Scientist: The target is a bacterial polymerase nucleotidyl transferase domain-containing protein, and the binder is an antibody Fv.

Target: MQKKLSSSVKIFYPQYSKEEVLEKIREALPQLSENLPLVLVVLFGSYAKGNFTAFSDIDLLVVYEDPIREDAFKIVKKSIRLRGLEPHVYSLSEFKEMENTISKMIENGVIILDKTK

Starting design: VH: QVQLVQSGAEVKKPGSSVKVSCKASGYTFTDYDISWVRQAPGQGLEYLGIIRIETGYTNYNEKFKGRVTITADKSTSTAYMELSSLRSEDTAVYYCAREPTSEVEVEDPSNVWGQGTMVTVSS VL: DVVMTQSPLSLPVTLGQPASISCRSSQSNKFLSKFISRYWFQQRPGQSPRRLIYEASNRDSGVPDRFSGSGSGTDFTLKISRVEAEDVGVYYCMQTHFFDGTFGQGTKLEIK

A model of the two together, with the target as the first chain:
């Protein structure tokens, strides 16, 4: 959404609210689950914190059961059709190797799916 | 009635392998995970690993990686744990346990244990 | 790797008195707590283990209300408000993270 404040200044608004992003991801999970054995899905970054702008990525952690799937990123992008989606896709083994880094990234994240308990 | 019934006691020589079975009954086998735990005489519980029956996904305690293999046969509702290259310190009671999956979709979330299988490793 | 440290390892208790067992995880606060599950198990002499507490504070079905679990961060505790003769056995804490699990060393509870 674009709002003009003066003849030379434009303000751009995000296409989606946080709630709309969560809804669209949840709607996509059944199809995604059919093609990728999901373990954990977490919205993080500016959308999770609520301080996103029109230019912010929609950061999404997706963890799936081993073994590594070379098509995992493509499957996620195809299944979750959100403009600006930035998937961070890991097998569980890859997640464990990067655990410290990922844990910091998602510290204030919104858990959308958790099949670990 | 939910039950996990394990195979009988075994006596093995060092360097050999053992395969313990865990027959499930009274519930939908594919809706749950099966974990394996052992206990050496006079010692505490030690986690070996887990299998998610629906997908076949397994995860093992790193201490035993390379020696332990957990499998399942959906057609017989039976899980298996195989431990290779046996040593005297592998002498223990081996347990299987039913674990609900992480979501509260299962009808019965209770944790259920098998009766245990004594495996003795001696020359 | 995660180490679970129980205290005490031996716990003699007079019948009718309270008991408390603590457990500490070596795992730092780097992980979100929602990815970590904490449990207490009881093993009576000659029996298979039995889960008492799941997700740190929830009693399993059929577990008497004299058992309670609590905890925050890396520390969690099992309390028995009034010890009964049937409570004799070994108590284990356990932590899971995804599909990884680790038991504490055990605490042997005995009647004085």
């Amino acid at each position: 959404m674009q709002k003009k404040l003066s003849s030379s200044v434009k303000i751009f608004y995000p296409q989606y609210s946080k709630e709309e992003v969560l809804e669209k991801i949840r709607e996509a999970l059944p199809q995604l689950s059919e093609n990728l054995p999901l373990v954990l899905v977490v919205l993080f970054g500016s959308y999770a914190k609520g301080n996103f702008t029109a230019f912010s990525d929609i950061d999404l952690l997706v963890v799936y059961e081993d073994p590594i799937r070379e098509d995992a990123f493509k499957i996620v992008k195809k299944s979750i059709r959100l403009r600006g989606l930035e998937p961070h896709v890991y097998s569980l083994s890859e997640f464990k190797e990067m655990e410290n880094t990922i844990s910091k990234m998602i510290e204030n994240g919104v858990i959308i799916l958790d099949k670990t308990k | 009635q939910v039950q996990l019934v394990q195979s009988g006691a075994e006596v093995k020589k060092p360097g050999s392998s053992v395969k313990v079975s865990c027959k499930a009954s009274g519930y939908t086998f594919t809706d749950y995970d099966i974990s394996w735990v052992r206990q050496a005489p006079g010692q505490g519980l030690e986690y070996l690993g887990i299998i998610r029956i629906e997908t076949g996904y397994t995860n093992y305690n790193e201490k035993f990686k390379g020696r332990v293999t957990i499998t399942a046969d959906k057609s017989t509702s039976t899980a298996y744990m195989e431990l290779s290259s046996l040593r005297s310190e592998d002498t223990a009671v081996y347990y299987c346990a039913r674990e609900p999956t992480s979501e509260v979709e299962v009808e019965d979330p209770s944790n259920v244990w098998g009766q245990g299988t004594m495996v003795t490793v001696s020359s | 790797d995660v180490v679970m440290t129980q205290s005490p390892l031996s716990l003699p208790v007079t019948l009718g008195q309270p008991a408390s067992i603590s457990c500490r995880s070596s795992q730092s606060n780097k992980f979100l707590s929602k990815f970590i599950s904490r449990y207490w198990f009881q093993q009576r002499p000659g029996q298979s283990p039995r889960r008492l507490i799941y997700e740190a504070s929830n009693r399993d079905s059929g577990v008497p209300d004299r058992f309670s679990g609590s905890g925050s961060g890396t520390d969690f505790t099992l309390k028995i408000s009034r010890v009964e003769a049937e409570d004799v056995g070994v108590y284990y804490c356990m932590q899971t993270h995804f599909f990884d699990g680790t038991f504490g060393q055990g605490t042997k509870l005995e009647i004085k």

Where do they meet?

Colleague: At a site combining hydrophobic target residues such as Leu40, Leu92 and Phe95, charged ones such as Glu65 and Lys96, and the end of the target sequence, Asp114 to Lys117. I mark binder residues HC or LC for heavy or light chain, numbered sequentially along each; unmarked residues are the target's. All structures and outcomes here are computed, not measured, and real binding may differ.

Scientist: Tell me whether HC Y57R improves affinity.

Colleague: No, predicted affinity is steady. In CDR-H2, HC Tyr57 rests against Glu65, Asp66 and Leu92. Arginine keeps only Glu65, adding a salt bridge, while HC Arg52 and HC Thr55 lose hydrogen bonds and CDR-L1 gains contacts. These changes may cancel out, and the start remains the working design.

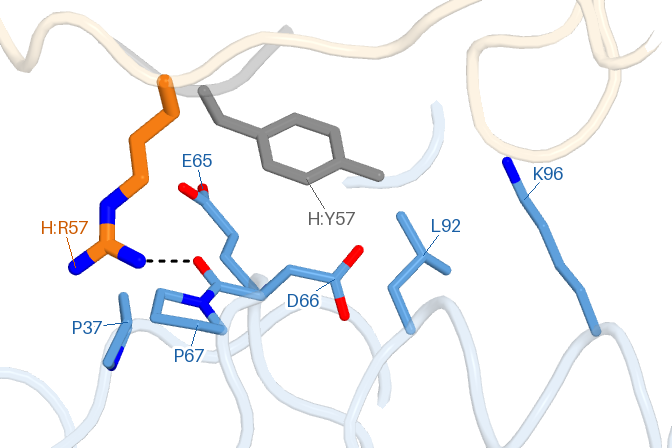
HC Y57R beside Glu65, Asp66 and Leu92, with the old side chain gray, the new one orange and target residues blue. Here and below, any dashes link polar atoms that lie close in one sampled model; the text follows the consensus of the predictions, so the two can differ.

Scientist: How's binding affected by HC T55A + LC L32D?

Colleague: Very negatively, in the prediction. HC Thr55 hydrogen-bonds to Glu65, and LC Leu32 in CDR-L1 touches Ile106 and Glu107. The variant cannot be placed reliably, so its contacts are unknown. Alanine removes a hydroxyl and aspartate may repel Glu107, but neither swap can be blamed alone.

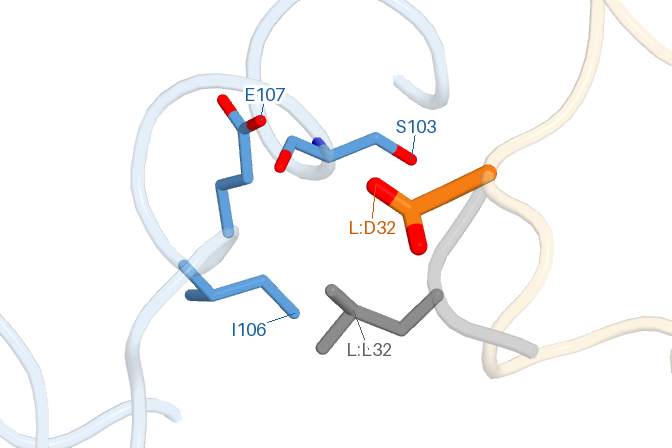
LC L32D laid onto the earlier design's pose, near Ser103, Ile106 and Glu107 of the target.

Scientist: Judge the HC E103D + LC F98L variant: does binding drop?

Colleague: No, modelled binding climbs, and this becomes the working design. In CDR-H3, HC Glu103 only grazes the target, whereas the shorter aspartate settles against Leu113 and Lys115. In CDR-L3, LC Leu98 gives up the phenylalanine's contacts with Val39, Leu40 and Leu92, keeps Phe95 and Thr116, and adds Lys96, including a backbone hydrogen bond. Smaller side chains may seat the loops better, though their separate effects are unknown.

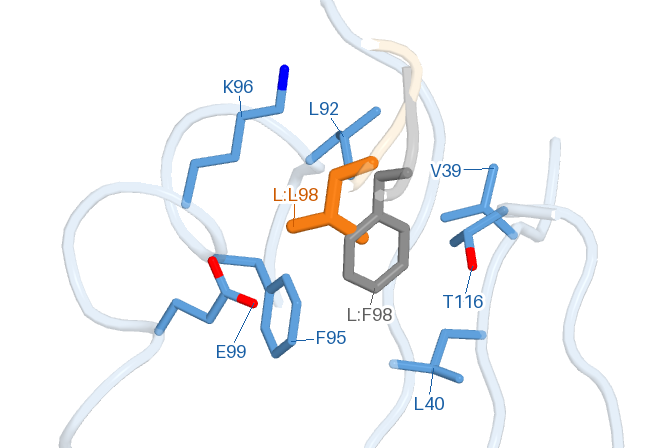
LC F98L among Val39, Leu40, Leu92, Phe95, Lys96 and Thr116.

Scientist: Hypothetically, would HC P100K + HC D103S make binding worse or better?

Colleague: Better, as computed, so both swaps carry forward. HC Lys100, like the proline, hardly reaches Lys117. HC Ser103 still touches Lys115, and neighbouring HC Ser102 gains a hydrogen bond to that residue's backbone, although HC Arg52 loses a salt bridge to Glu65. Removing proline may relax CDR-H3, or removing an acid near Asp114 may help.

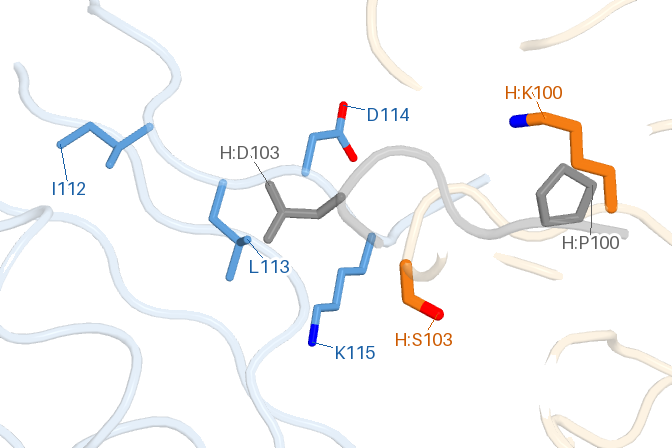
HC P100K + HC D103S near Leu113, Asp114 and Lys115.

Scientist: Does HC R52Y improve affinity?

Colleague: No, predicted affinity drops sharply. HC Arg52, in CDR-H2, hydrogen-bonds to the backbone of Lys115 and Lys117. With tyrosine, no dependable arrangement of the complex emerges. A rigid, neutral ring probably cannot replace arginine's flexible reach and hydrogen-bond donors.

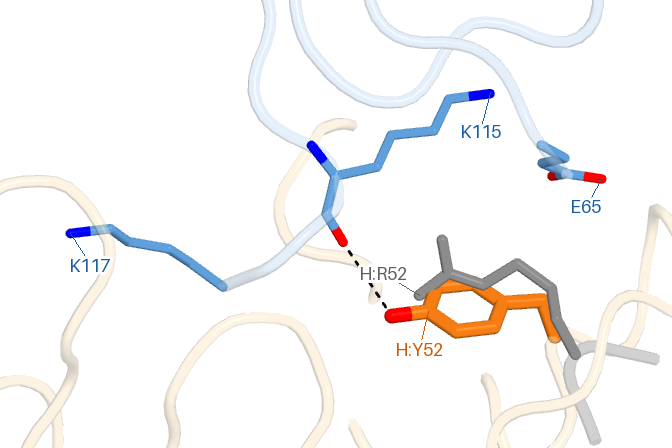
HC R52Y with Glu65, Lys115 and Lys117.

Scientist: How's binding affected by HC R52W?

Colleague: Negatively, by a large computed margin. Tryptophan lies against Val39 and Glu65 but makes none of arginine's bonds to the target backbone. Extra light-chain contacts do not compensate, which suggests this position needs polar interactions more than bulk.

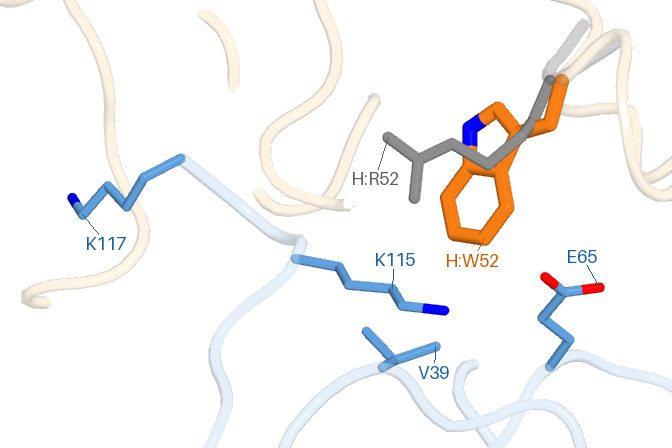
HC R52W with Val39, Glu65, Lys115 and Lys117.

Scientist: Judge HC Y57F + HC S102A: does binding drop?

Colleague: Yes, it is predicted to drop. Each swap removes a hydroxyl. HC Phe57 keeps Glu65 and Leu92 but loses Asp66. HC Ser102 hydrogen-bonds along the backbone from Asp114 to Lys117, whereas alanine merely touches Lys115. Either loss could matter.

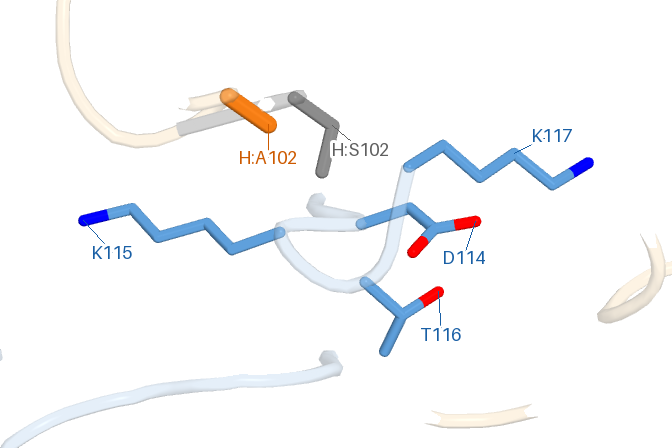
HC S102A beside Asp114 through Lys117.

Scientist: Would HC S102Y make binding worse or better?

Colleague: Worse, as modelled. Tyrosine leans on Asp114 and Lys115, but serine's hydrogen bonds disappear. Having a hydroxyl is apparently not enough: it probably has to sit on a short side chain to fit against the target backbone.

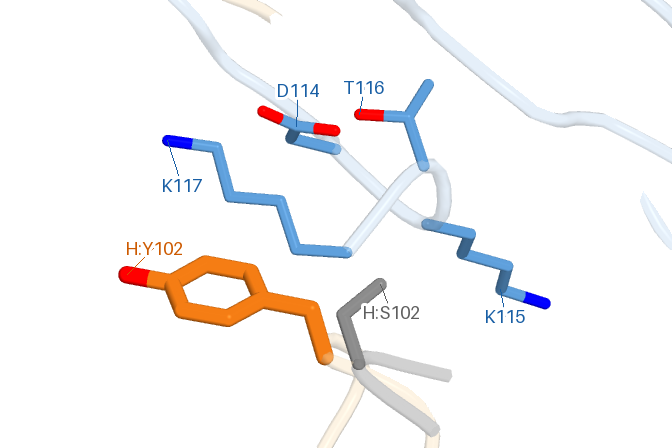
HC S102Y beside Asp114 through Lys117.

Scientist: Tell me whether HC Y57H improves affinity.

Colleague: No, expected affinity falls steeply. Histidine hydrogen-bonds to Glu65 but loses tyrosine's contacts with Asp66 and Leu92. HC Thr55 also lets go of Glu65, and HC Asn59 of Lys96. Arginine gives up the same tyrosine contacts at no clear cost, so perhaps its salt bridge offers compensation that a mostly neutral histidine cannot.

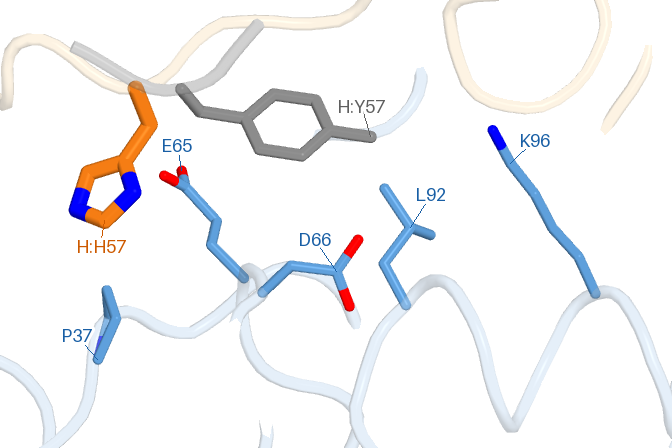
HC Y57H near Glu65, Asp66, Leu92 and Lys96.

Scientist: How's binding affected by HC Y57F + LC F31W?

Colleague: Negatively, according to the prediction. HC Phe57 again loses Asp66. In CDR-L1, LC Trp31 covers the same target residues as phenylalanine, Ser103, Lys104 and Glu107, so the larger ring finds no new partner. Elsewhere, LC Phe35 parts from Phe95. The cost cannot be assigned to one swap.

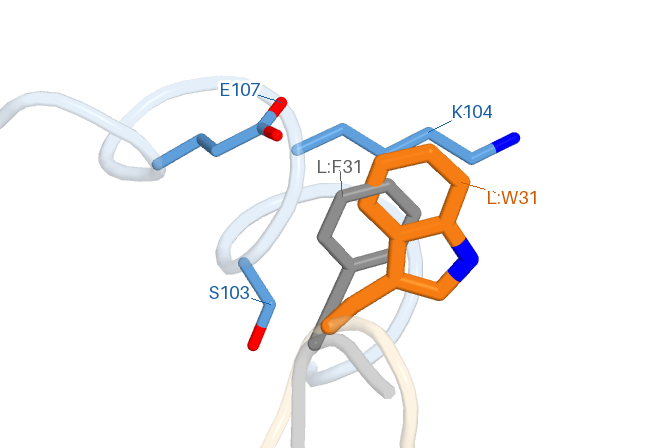
LC F31W beside the target's Ser103, Lys104 and Glu107.

Scientist: Judge HC R52Q + LC F99H: does binding drop?

Colleague: Yes, computed binding drops a long way, and the variant's placement is too uncertain to read contacts from. Glutamine is shorter than HC Arg52 and uncharged, so it may miss the target backbone. LC Phe99, in CDR-L3, sits against Leu92 and Thr116, where a more polar histidine may also fit poorly.

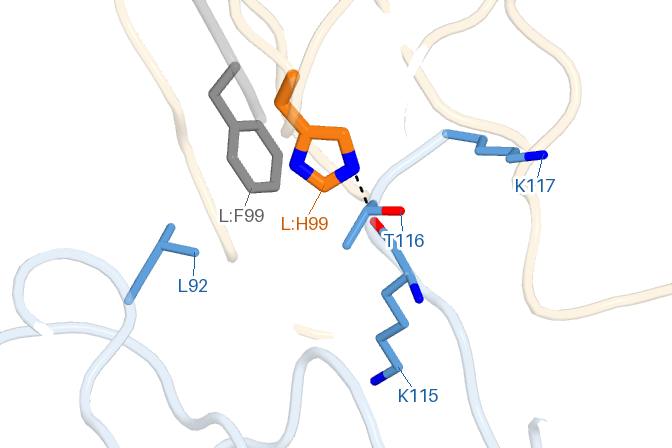
LC F99H near Leu92, Lys115, Thr116 and Lys117.

Scientist: Hypothetically, would LC L98S make binding worse or better?

Colleague: Far worse, by prediction. Serine keeps the backbone hydrogen bond and contact with Lys96 but loses leucine's hold on Phe95 and Thr116. LC Phe35 also loses Phe95. The backbone bond seems insufficient without a hydrophobic side chain to fill this space.

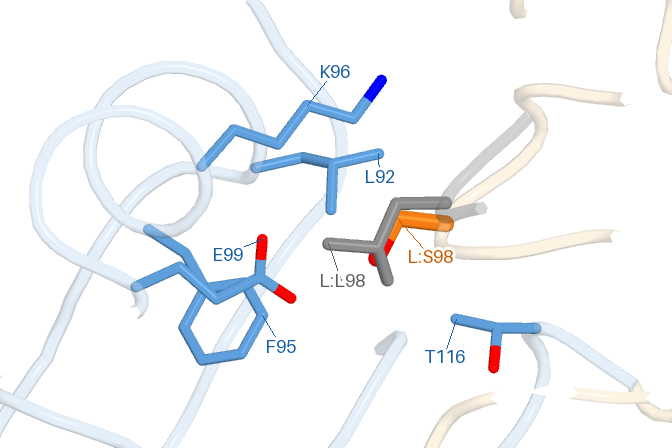
LC L98S among Phe95, Lys96 and Thr116.

Scientist: Does HC T101V improve affinity?

Colleague: Yes, predicted affinity improves, and the swap joins the working design. In CDR-H3, HC Thr101 only brushes Lys117, while valine rests against Lys115. A methyl in place of the hydroxyl may suit that lysine's hydrocarbon stem. HC Arg52 also regains its salt bridge to Glu65 and HC Ser103 bonds to the Asp114 backbone, though HC Ser102 loses its bond to Lys115.

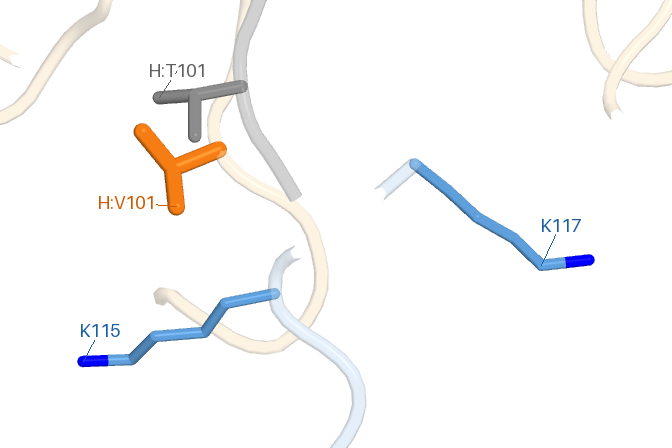
HC T101V with Lys115 and Lys117.

Scientist: How's binding affected by HC S102A + LC F99Y?

Colleague: Negatively, as modelled. LC Tyr99 keeps the ring contacts with Leu92 and Thr116 and adds a hydrogen bond to the Lys115 backbone. HC Ala102 touches Lys115 and Lys117 but lacks serine's hydrogen bonds, and HC Val101 loses Lys115. The losses plausibly outweigh the new bond, but tyrosine's own effect is unresolved.

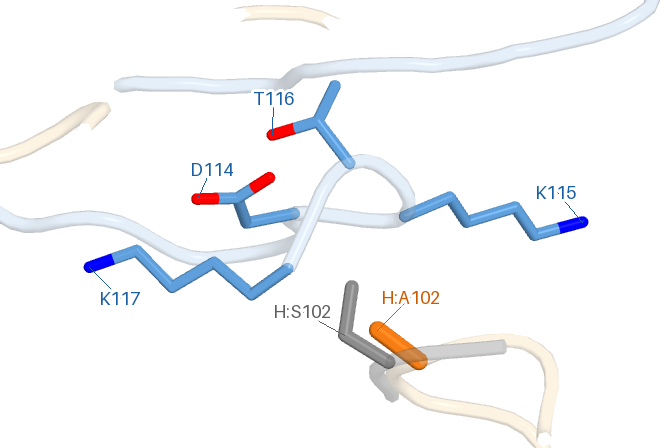
HC S102A with Asp114, Lys115, Thr116 and Lys117.

Scientist: Judge LC I36Q: does binding drop?

Colleague: No, it holds steady in the prediction. LC Ile36, in CDR-L1, scarcely meets Lys117. Glutamine bonds to it through its own backbone, while HC Ser102 loses its backbone-to-backbone bond with the same residue. That looks like an even trade, and the working design keeps isoleucine.

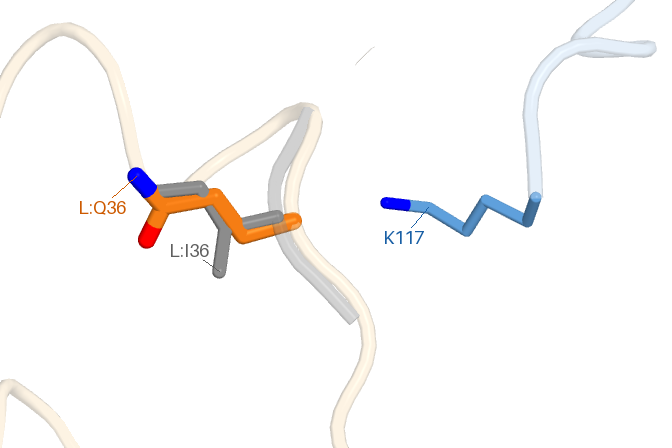
LC I36Q next to Lys117.

Scientist: Would HC S102G + LC Y39W make binding worse or better?

Colleague: Worse, as computed. HC Gly102 retains the backbone-to-backbone bond with Lys117 but has no side chain for serine's other bonds. In CDR-L1, LC Tyr39 only skims Lys117, and tryptophan makes no consistent contact. Losing the serine is a plausible cause, though the larger ring could contribute.

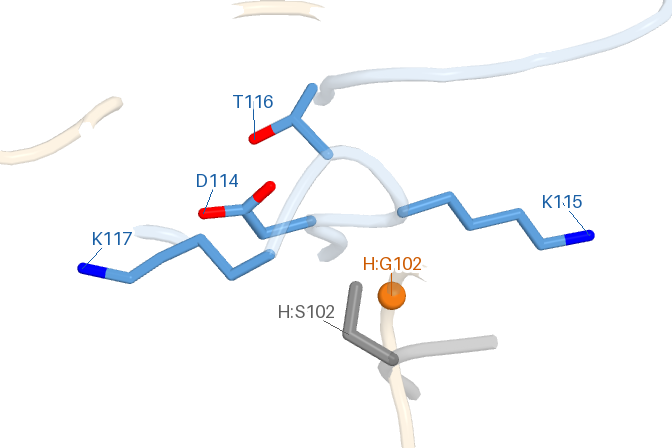
HC S102G beside Asp114 through Lys117.

Scientist: Which design comes out best overall?

Colleague: The one carrying HC P100K + HC T101V + HC E103S + LC F98L relative to the start. Its predicted binding is far better, and its interface is modelled with confidence.

Final design: VH: QVQLVQSGAEVKKPGSSVKVSCKASGYTFTDYDISWVRQAPGQGLEYLGIIRIETGYTNYNEKFKGRVTITADKSTSTAYMELSSLRSEDTAVYYCAREKVSSVEVEDPSNVWGQGTMVTVSS VL: DVVMTQSPLSLPVTLGQPASISCRSSQSNKFLSKFISRYWFQQRPGQSPRRLIYEASNRDSGVPDRFSGSGSGTDFTLKISRVEAEDVGVYYCMQTHLFDGTFGQGTKLEIK

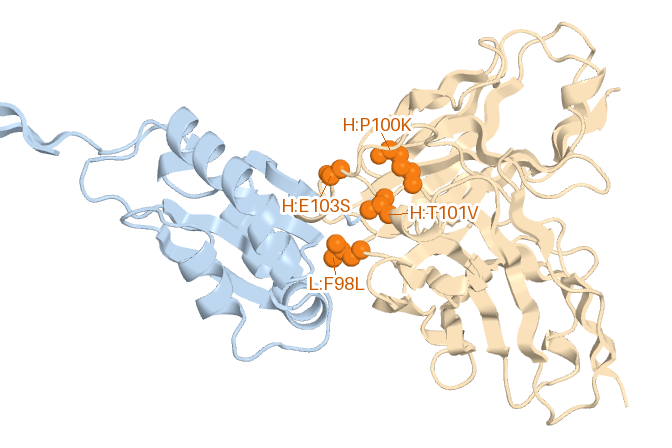
The whole final complex, with the target pale blue, the binder pale orange and side chains that differ from the start as orange spheres.

Scientist: What does this target want from a binder?

Colleague: The predictions favor hydrogen bonds to the target backbone from Asp114 to Lys117. These come chiefly from a small hydroxyl side chain, HC Ser102, and a long positive one, HC Arg52, which also pairs with Glu65. Beside them, nonpolar HC Val101 suits Lys115, while HC Lys100 and HC Ser103 are supported only as a pair.

They also favor hydrophobic cover for Leu92 and Phe95, supplied by LC Leu98, LC Phe99, LC Phe35 and HC Tyr57, although arginine is tolerated at that last position. Around this patch, the best design keeps polar partners for the target's charges: HC Thr55 for Glu65, HC Asn59 and LC Asp100 for Lys96, and LC His97 for Glu99. No variant isolates their contributions.

The predictions argue against aromatic rings replacing HC Arg52 or HC Ser102, histidine replacing HC Tyr57, and a small polar residue replacing LC Leu98. Removing the HC Ser102 hydroxyl also looks unfavorable, though it is seen only alongside other swaps.